Scientist: The target is glycosyltransferase family protein 64 C3 from Arabidopsis thaliana: DPDPCDATNQREFQKLRSDQITVLINGYSEYRIPLLQTIVASYSSSSIVSSILVLWGNPSTPDQLLDQLYQNLTQYSPGSASISLIQQSSSSLNARFLPRSSVDTRAVLICDDDVEIDQRSLEFAFSVWKSNPDRLVGTFVRSHGFDLQGKEWIYTVHPDKYSIVLTKFMMMKQDYLFEYSCKGGVEMEEMRMIVDQMRNCEDILMNFVAADRLRAGPIMVGAERVRDWGDARNEEVEERVRDVGLSSRRVEHRKRRGNCIREFHRVMGKMPLMYSYGKVVNSVGEQGLCRKAGKLVFCDRD

The starting nanobody, numbered sequentially, is: QVQLQESGGGLVQPGGSLRLSCAASGFTFSDYWMSWVRQAPGEGREWVSDISGSGGYTYYADSVKGRFTIARDNVKNTLYLLMDSLKSDDTAVYYCARELYFDSSGEGYFDYWGQGTQVTVSS

Structure prediction before any mutation:
């Protein structure tokens, strides 16, 4: 697209498709291409997916490999979703959120090349999003926090609340792409530059944008089946390239993301992230345990 | 075409110092975070330190913090590791690596590695 921030190219929300989503999935690693192909094939088989845009962010990748990747994506994906491979002009993570004229759906799904959820759970997430179209909806969450001893904002996990949806699976209103990439003036320009410097944290910045606009936190949804090949603690990861002895980088990653939160707070002069509580699940049959006739059974069942 | 070549290793006594260098070519060096990773005999690889493309952000493993300094020269396309107060536990092959991607779960990946340079700290 020649100018993704030309406002005359933005479509009216009411004219966008309401029955389907567009999937935006990043790819970077030649080692992950077989996994990427599997994930694209899986999402393409869903009737709610209109199109899949594979955003390739590694400029060192030979054109011949990308041509083969595109042919494989289209040949081995069984559904009716249109599939595009877009070689990005830079390795900037901000580019995953550029507005694109080919996005004709109200909702977009932002996802990474290492996570797959089942079709029923994808459809459920979309149903939750349709009831909450201004909220970020996802299956993986984290939190900001304030470390009283260090007197600083941190990136963390709380057991009972969250404020950040990860790009592993992040469903959102498509106009957040324009908000992130094209609005906010000098403050957003500086924060996007921080993302580029860190080569990280575009997901956190999107959460800042959404929280600031809406004055509400994101929504976590449960999934029935999740395959997360990007987390080395999972057993399935043994079948991919794995760098032994690099688990200490999770501590560095947490520090890097905490630094992003502190920098975004400094630039904005406020902390827009808000906590959400609870997970929306596709189950109505379990409402705790009740004692009936001396037995513990689920309350309120048939 | 991406090439990374380490140099500067050697034998040193405990308490001594070394400076490692990594010459980079075949890519825009200043666009990438770079890391030092080491591997002791019979052990897995251990991340040591990294530095942002501009040099403005650095991180260190706890085992080397305060003793090692990472630096880069983007004019010469060279990455450095200044190692002070060396201990026998620092004995390893030291690799220069280009950061490919940190995923959102905190798994970092390197797409190119140097051949390594041996550092031996011997009493």
């Amino acid at each position: 697209d020649p100018d993704p921030c030309d406002a005359t190219n933005q479509r009216e929300f009411q004219k966008l498709r309401s029955d389907q989503i567009t999937v935006l999935i990043n790819g970077y690693s030649e080692y992950r291409i077989p996994l990427l192909q599997t994930i694209v094939a899986s999402y393409s088989s869903s009737s709610i997916v209109s199109s899949i845009l594979v955003l390739w962010g590694n400029p060192s990748t030979p054109d011949q490999l990308l041509d083969q990747l595109y042919q494989n994506l289209t040949q081995y994906s069984p559904g009716s979703a249109s599939i595009s491979l877009i070689q990005q002009s830079s390795s900037s993570l901000n580019a995953r959120f550029l507005p694109r004229s080919s996005v004709d759906t109200r909702a977009v799904l932002i996802c990474d090349d290492d996570v797959e959820i089942d079709q029923r759970s994808l459809e459920f997430a979309f149903s939750v999003w349709k009831s909450n179209p201004d909220r970020l909806v996802g299956t993986f969450v984290r939190s900001h926090g304030f470390d009283l001893q260090g007197k600083e904002w941190i990136y963390t996990v709380h057991p009972d609340k969250y404020s950040i949806v990860l790009t592993k699976f992040m469903m959102m209103k498509q106009d957040y792409l324009f908000e992130y990439s094209c609005k906010g003036g000098v403050e957003m320009e500086e924060m996007r530059m921080i993302v580029d410097q860190m080569r990280n944290c575009e997901d956190i910045l999107m959460n800042f944008v959404a929280a600031d606009r809406l004055r509400a936190g994101p929504i976590m949804v449960g999934a029935e089946r999740v395959r997360d090949w990007g987390d080395a603690r999972n057993e399935e990861v043994e079948e991919r390239v794995r760098d032994v002895g690099l688990s200490s980088r999770r501590v560095e990653h947490r520090k890097r993301r905490g630094n992003c939160i502190r920098e975004f707070h400094r630039v904005m002069g406020k902390m827009p992230l808000m906590y959400s509580y609870g997970k929306v699940v596709n189950s109505v049959g379990e409402q705790g345990l009740c004692r009936k006739a001396g037995k513990l059974v689920f309350c309120d069942r048939d | 075409q991406v090439q990374l070549q380490e140099s500067g290793g050697g034998l040193v006594q405990p308490g001594g110092s070394l400076r490692l260098s990594c010459a980079a070519s075949g890519f825009t060096f200043s666009d990438y975070w770079m890391s030092w990773v080491r591997q002791a005999p019979g052990e897995g690889r251990e991340w040591v330190s990294d530095i942002s493309g501009s040099g403005g952000y650095t991180y260190y493993a706890d085992s080397v913090k305060g003793r090692f300094t990472i630096a880069r020269d983007n004019v010469k396309n060279t990455l450095y590791l200044l190692m002070d107060s060396l201990k026998s536990d620092d004995t390893a092959v030291y690799y220069c690596a280009r950061e490919l991607y940190f995923d959102s779960s905190g798994e970092g990946y390197f797409d190119y590695w140097g051949q390594g340079t041996q550092v031996t700290v011997s009493s």

All structures and binding outcomes here are computed rather than measured.

The first mutant has F to Y at position 102 and F to M at position 110, in the binder's CDR3 loop. F102 rests against target R249, E252, H253 and R256, and F110 against target L246 and R249. What is the binding consequence?

Colleague: Essentially unaltered predicted binding, so neither mutation stays. Y102 hydrogen-bonds to target R249, E252 and R256, and M110 meets target V244. Binder D50 loses its salt bridge to target R249, perhaps offsetting those gains.

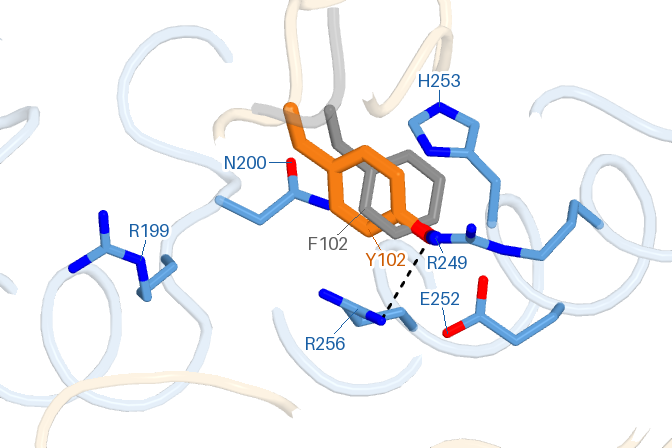
F to Y at position 102, old side chain gray and new orange, with target residues including R249, E252 and R256 in blue. Here and below, any dashes link polar atoms that lie close in one sampled model; only those that persist from model to model count as bonds in the text.

Scientist: Next, F to Y at position 102 accompanies Y to W at position 59, in CDR2, where tyrosine touches target E252, K255 and R256. Is binding diminished?

Colleague: Yes, in the prediction. W59 keeps the same neighbours and Y102 hydrogen-bonds to target R249 and E252, so the contacts leave the loss unexplained.

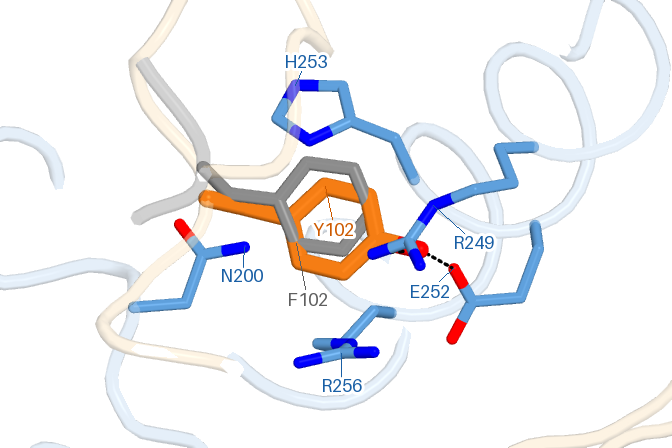
F to Y at position 102, beside target R249, E252 and H253.

Scientist: Binder Y101 lies against target Y28. Does Y to E at position 101, with F to Y at position 102, strengthen or weaken the complex?

Colleague: Neither, as modelled. E101 only grazes target Y28, and Y102 finds no stable partner, suggesting the original aromatic contacts are dispensable here.

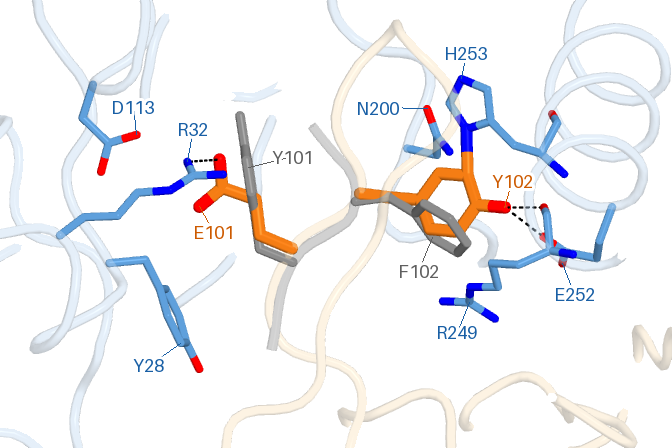
Y to E at position 101 and F to Y at position 102, near target Y28 and H253.

Scientist: Binder E107 contacts target A232 and pairs with R250, but sits near the negative D231. How does E to W at position 107, with F to Y at position 102, alter recognition?

Colleague: Predicted recognition is about unchanged. W107 hydrogen-bonds to target D231 and touches L246, while Y102 has no lasting contact. Relieved repulsion may balance the lost salt bridge.

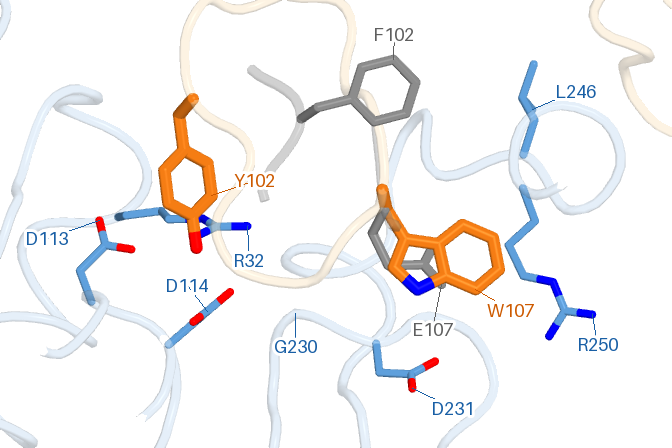
F to Y at position 102 and E to W at position 107, near target D231 and R250, with the old binder overlaid on the new pose.

Scientist: Summarise the consequence of F to H at position 102 alone, replacing the ring against target R249, E252, H253 and R256.

Colleague: Enhanced predicted binding, making this the working design. H102 touches target H253 and R256, and its backbone hydrogen-bonds to that of R199. A smaller, polar ring may suit these charged surroundings.

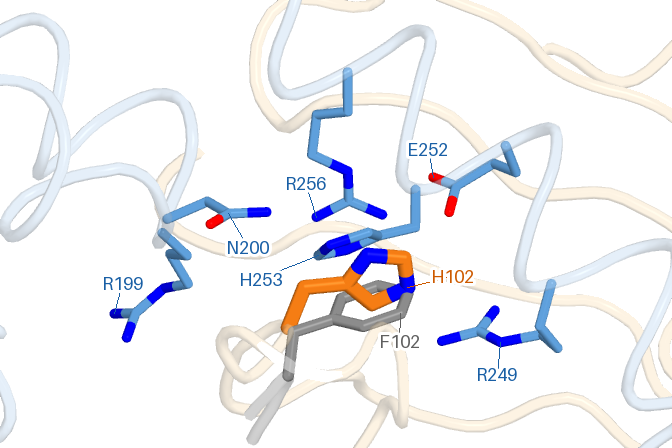
F to H at position 102, among target R199, H253 and R256.

Scientist: Now take H to Y at position 102 with D to E at position 50, in CDR2. D50 forms salt bridges with target R249 and R256, close to E252. Is binding diminished?

Colleague: Yes, predicted binding falls sharply. E50 keeps both bridges, but Y102 lacks the backbone bond to target R199, and binder D103 loses its bridge to target R32. Either mutation could be responsible.

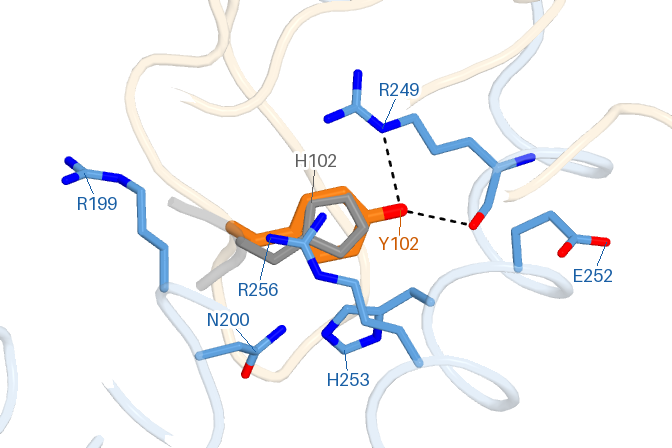
H to Y at position 102, beside target R199, R249 and R256.

Scientist: Binder S104 hydrogen-bonds through its backbone to target H253. Does S to G at position 104 strengthen or weaken the complex?

Colleague: It is predicted to do neither, so serine stays. The binder shifts, and the glycine backbone bonds to target D112 and T167, apparently an even trade.

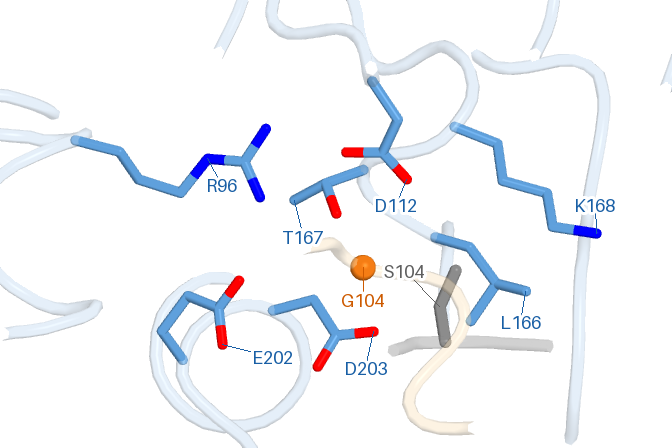
S to G at position 104, near target D112 and T167.

Scientist: How is recognition altered by H to Y at position 102 with G to A at position 108, where glycine just brushes target R249?

Colleague: Modelled recognition worsens. A108 settles against target R249, and Y102 bonds to target E252 but loses the R199 backbone bond, which may matter more.

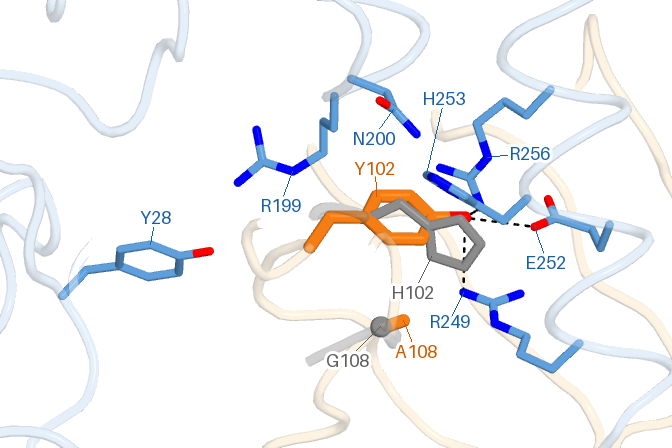
H to Y at position 102 and G to A at position 108, near target R249 and E252.

Scientist: At those same sites, what follows from H to Y at position 102 with G to P at position 108?

Colleague: Predicted binding is probably reduced. P108 leans on target R249, and Y102 bonds to target E252 and H253. The missing R199 bond may again contribute, as may losing glycine's flexibility.

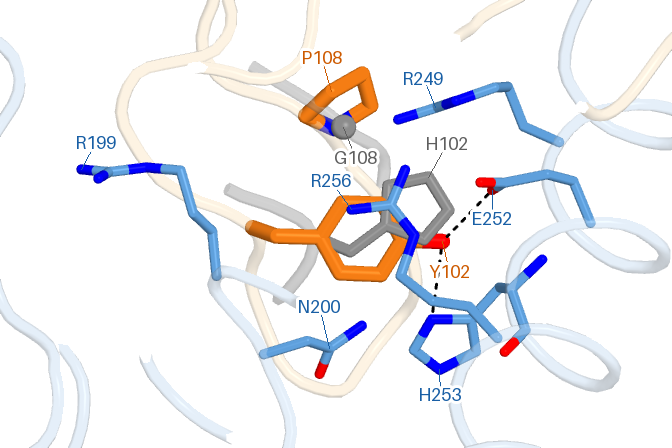
H to Y at position 102 and G to P at position 108, near target R249 and H253.

Scientist: In the working design, Y101 touches target L93 and R199. Does Y to F at position 101 diminish binding?

Colleague: No, predicted binding is enhanced, and F101 joins the working design. It keeps both neighbours and adds target Y28. Dropping the hydroxyl plausibly suits this partly hydrophobic patch.

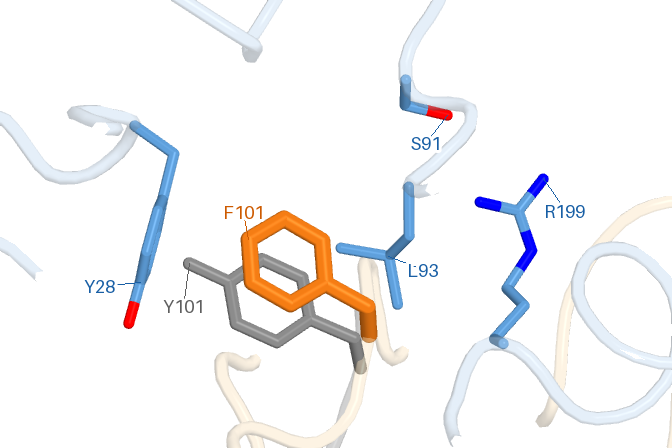
Y to F at position 101, among target Y28, L93 and R199.

Scientist: Next come G to Y at position 53, F to Y at position 101 and H to Y at position 102. G53, in CDR2, has no consistent contact, F101 occupies that patch, and H102 now hydrogen-bonds to target R199, N200, R249, E252 and H253. Is the complex strengthened or weakened?

Colleague: Greatly weakened, by prediction. The binder cannot be placed reliably, so contacts offer no explanation.

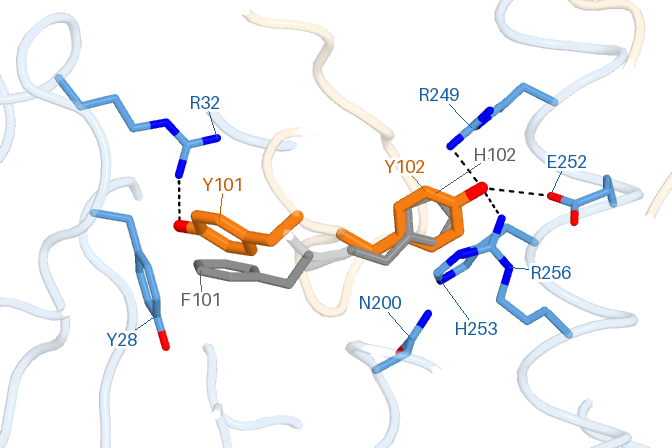
F to Y at position 101 and H to Y at position 102, with target Y28, R249 and H253.

Scientist: Suppose those two tyrosine mutations instead accompany D to S at position 103. D103 pairs with target R32, near the negative D114. How does recognition change?

Colleague: It worsens slightly in the model. S103 scarcely reaches target D112 and D114, Y101 only skims target L93 and R199, and Y102 moves to target R32. Losing the salt bridge and histidine's bonds may contribute.

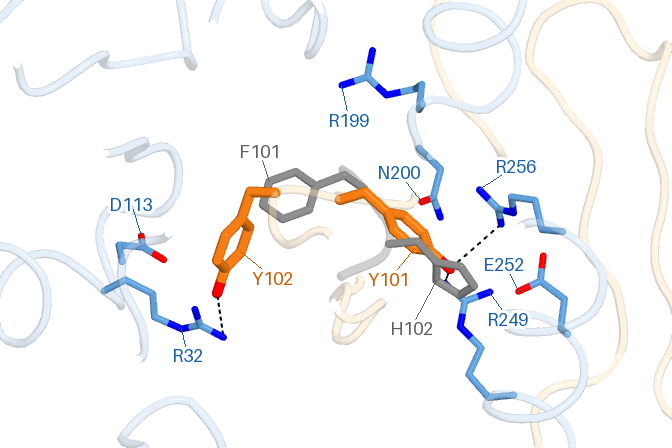
F to Y at position 101 and H to Y at position 102, near target R32 and R199, with the old binder overlaid on the new pose.

Scientist: Binder Y59 touches target E252, K255 and R256 and bonds to N259, while binder G106 grazes target R249 and H253. Summarise the effect of Y to F at position 59 with G to K at position 106.

Colleague: Enhanced predicted binding, so both enter the working design. In a shifted pose, F59 lies against target M198, K255, R256 and N259. K106, although near positive target R32, forms a salt bridge with D114, touches G230 and bonds through its backbone to H253. Charge pairing and hydrophobic packing may both help, but their effects cannot be separated.

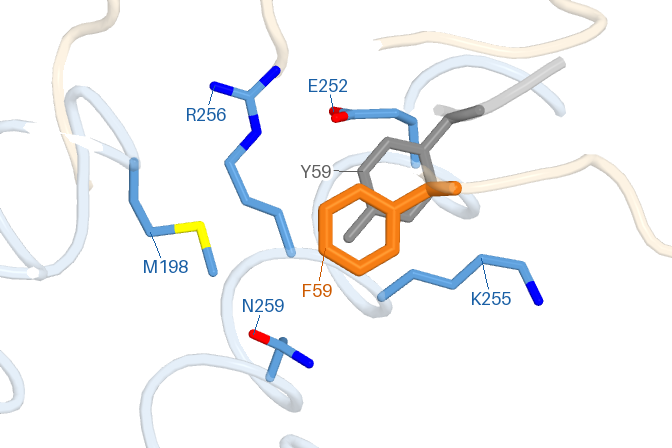
Y to F at position 59, beside target M198, K255 and N259.

Scientist: Binder S105 bonds to target D112 and touches K168. Is binding diminished by S to D at position 105?

Colleague: No, predicted binding is about the same, and serine stays. D105 still touches target K168, pairs with R142 and bonds to H253, perhaps just compensating for the lost D112 bond.

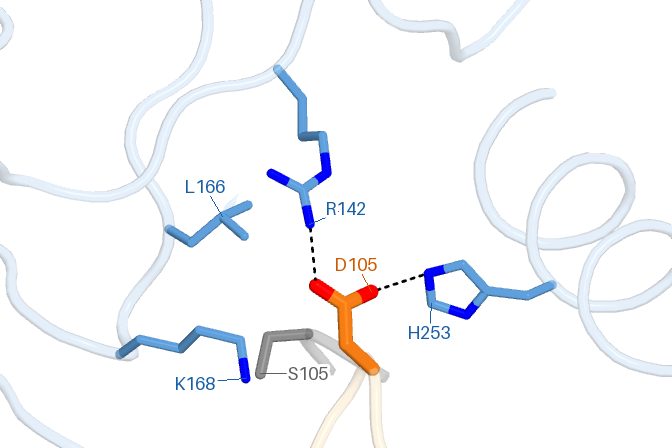
S to D at position 105, near target R142 and K168, with the old binder overlaid on the new pose.

Scientist: With binder K106 bridging to target D114 and binder G108 brushing target R249, do K to N at position 106 and G to E at position 108 strengthen or weaken the complex?

Colleague: They weaken it slightly, as computed. N106 hydrogen-bonds to target D114 and touches R233, while E108 bonds to target N200. These bonds may not fully replace the salt bridge.

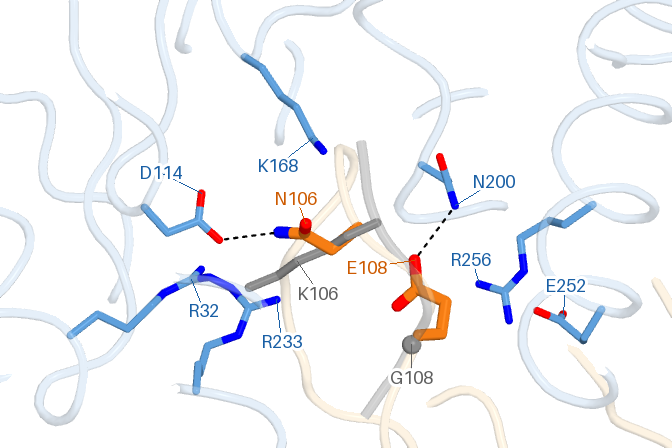
K to N at position 106 and G to E at position 108, near target D114, N200 and R233.

Scientist: Which design is best overall?

Colleague: The one carrying F59, F101, H102 and K106, predicted to bind far better than the start: QVQLQESGGGLVQPGGSLRLSCAASGFTFSDYWMSWVRQAPGEGREWVSDISGSGGYTFYADSVKGRFTIARDNVKNTLYLLMDSLKSDDTAVYYCARELFHDSSKEGYFDYWGQGTQVTVSS

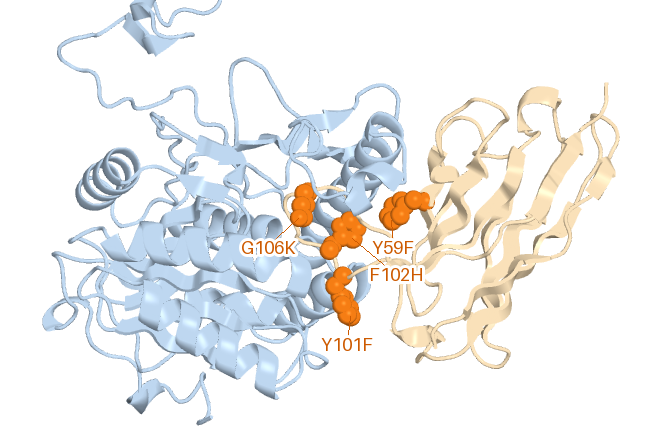
The final complex, target pale blue and binder pale orange, with mutated side chains as orange spheres.

Scientist: What does this target want from a binder?

Colleague: The predictions favor phenylalanine at binder position 101, against target Y28 and R199, and the combination of F59 near target M198 with positive K106 facing target D114. They also favor histidine at 102, although its contacts do not persist in the final pose.

Binder W33 and Y57 supply further aromatic packing around target M198. Acidic binder residues meet the target's basic ones: D50 and E99 with R256, D62 with K255, D103 with R32, and E107 with R250.

The predictions discourage replacing H102 with tyrosine, though that mutation always comes with others. Its combinations with E50 or with Y53 and Y101 fare worst, and no mutant enlarging binder G108 improves predicted binding.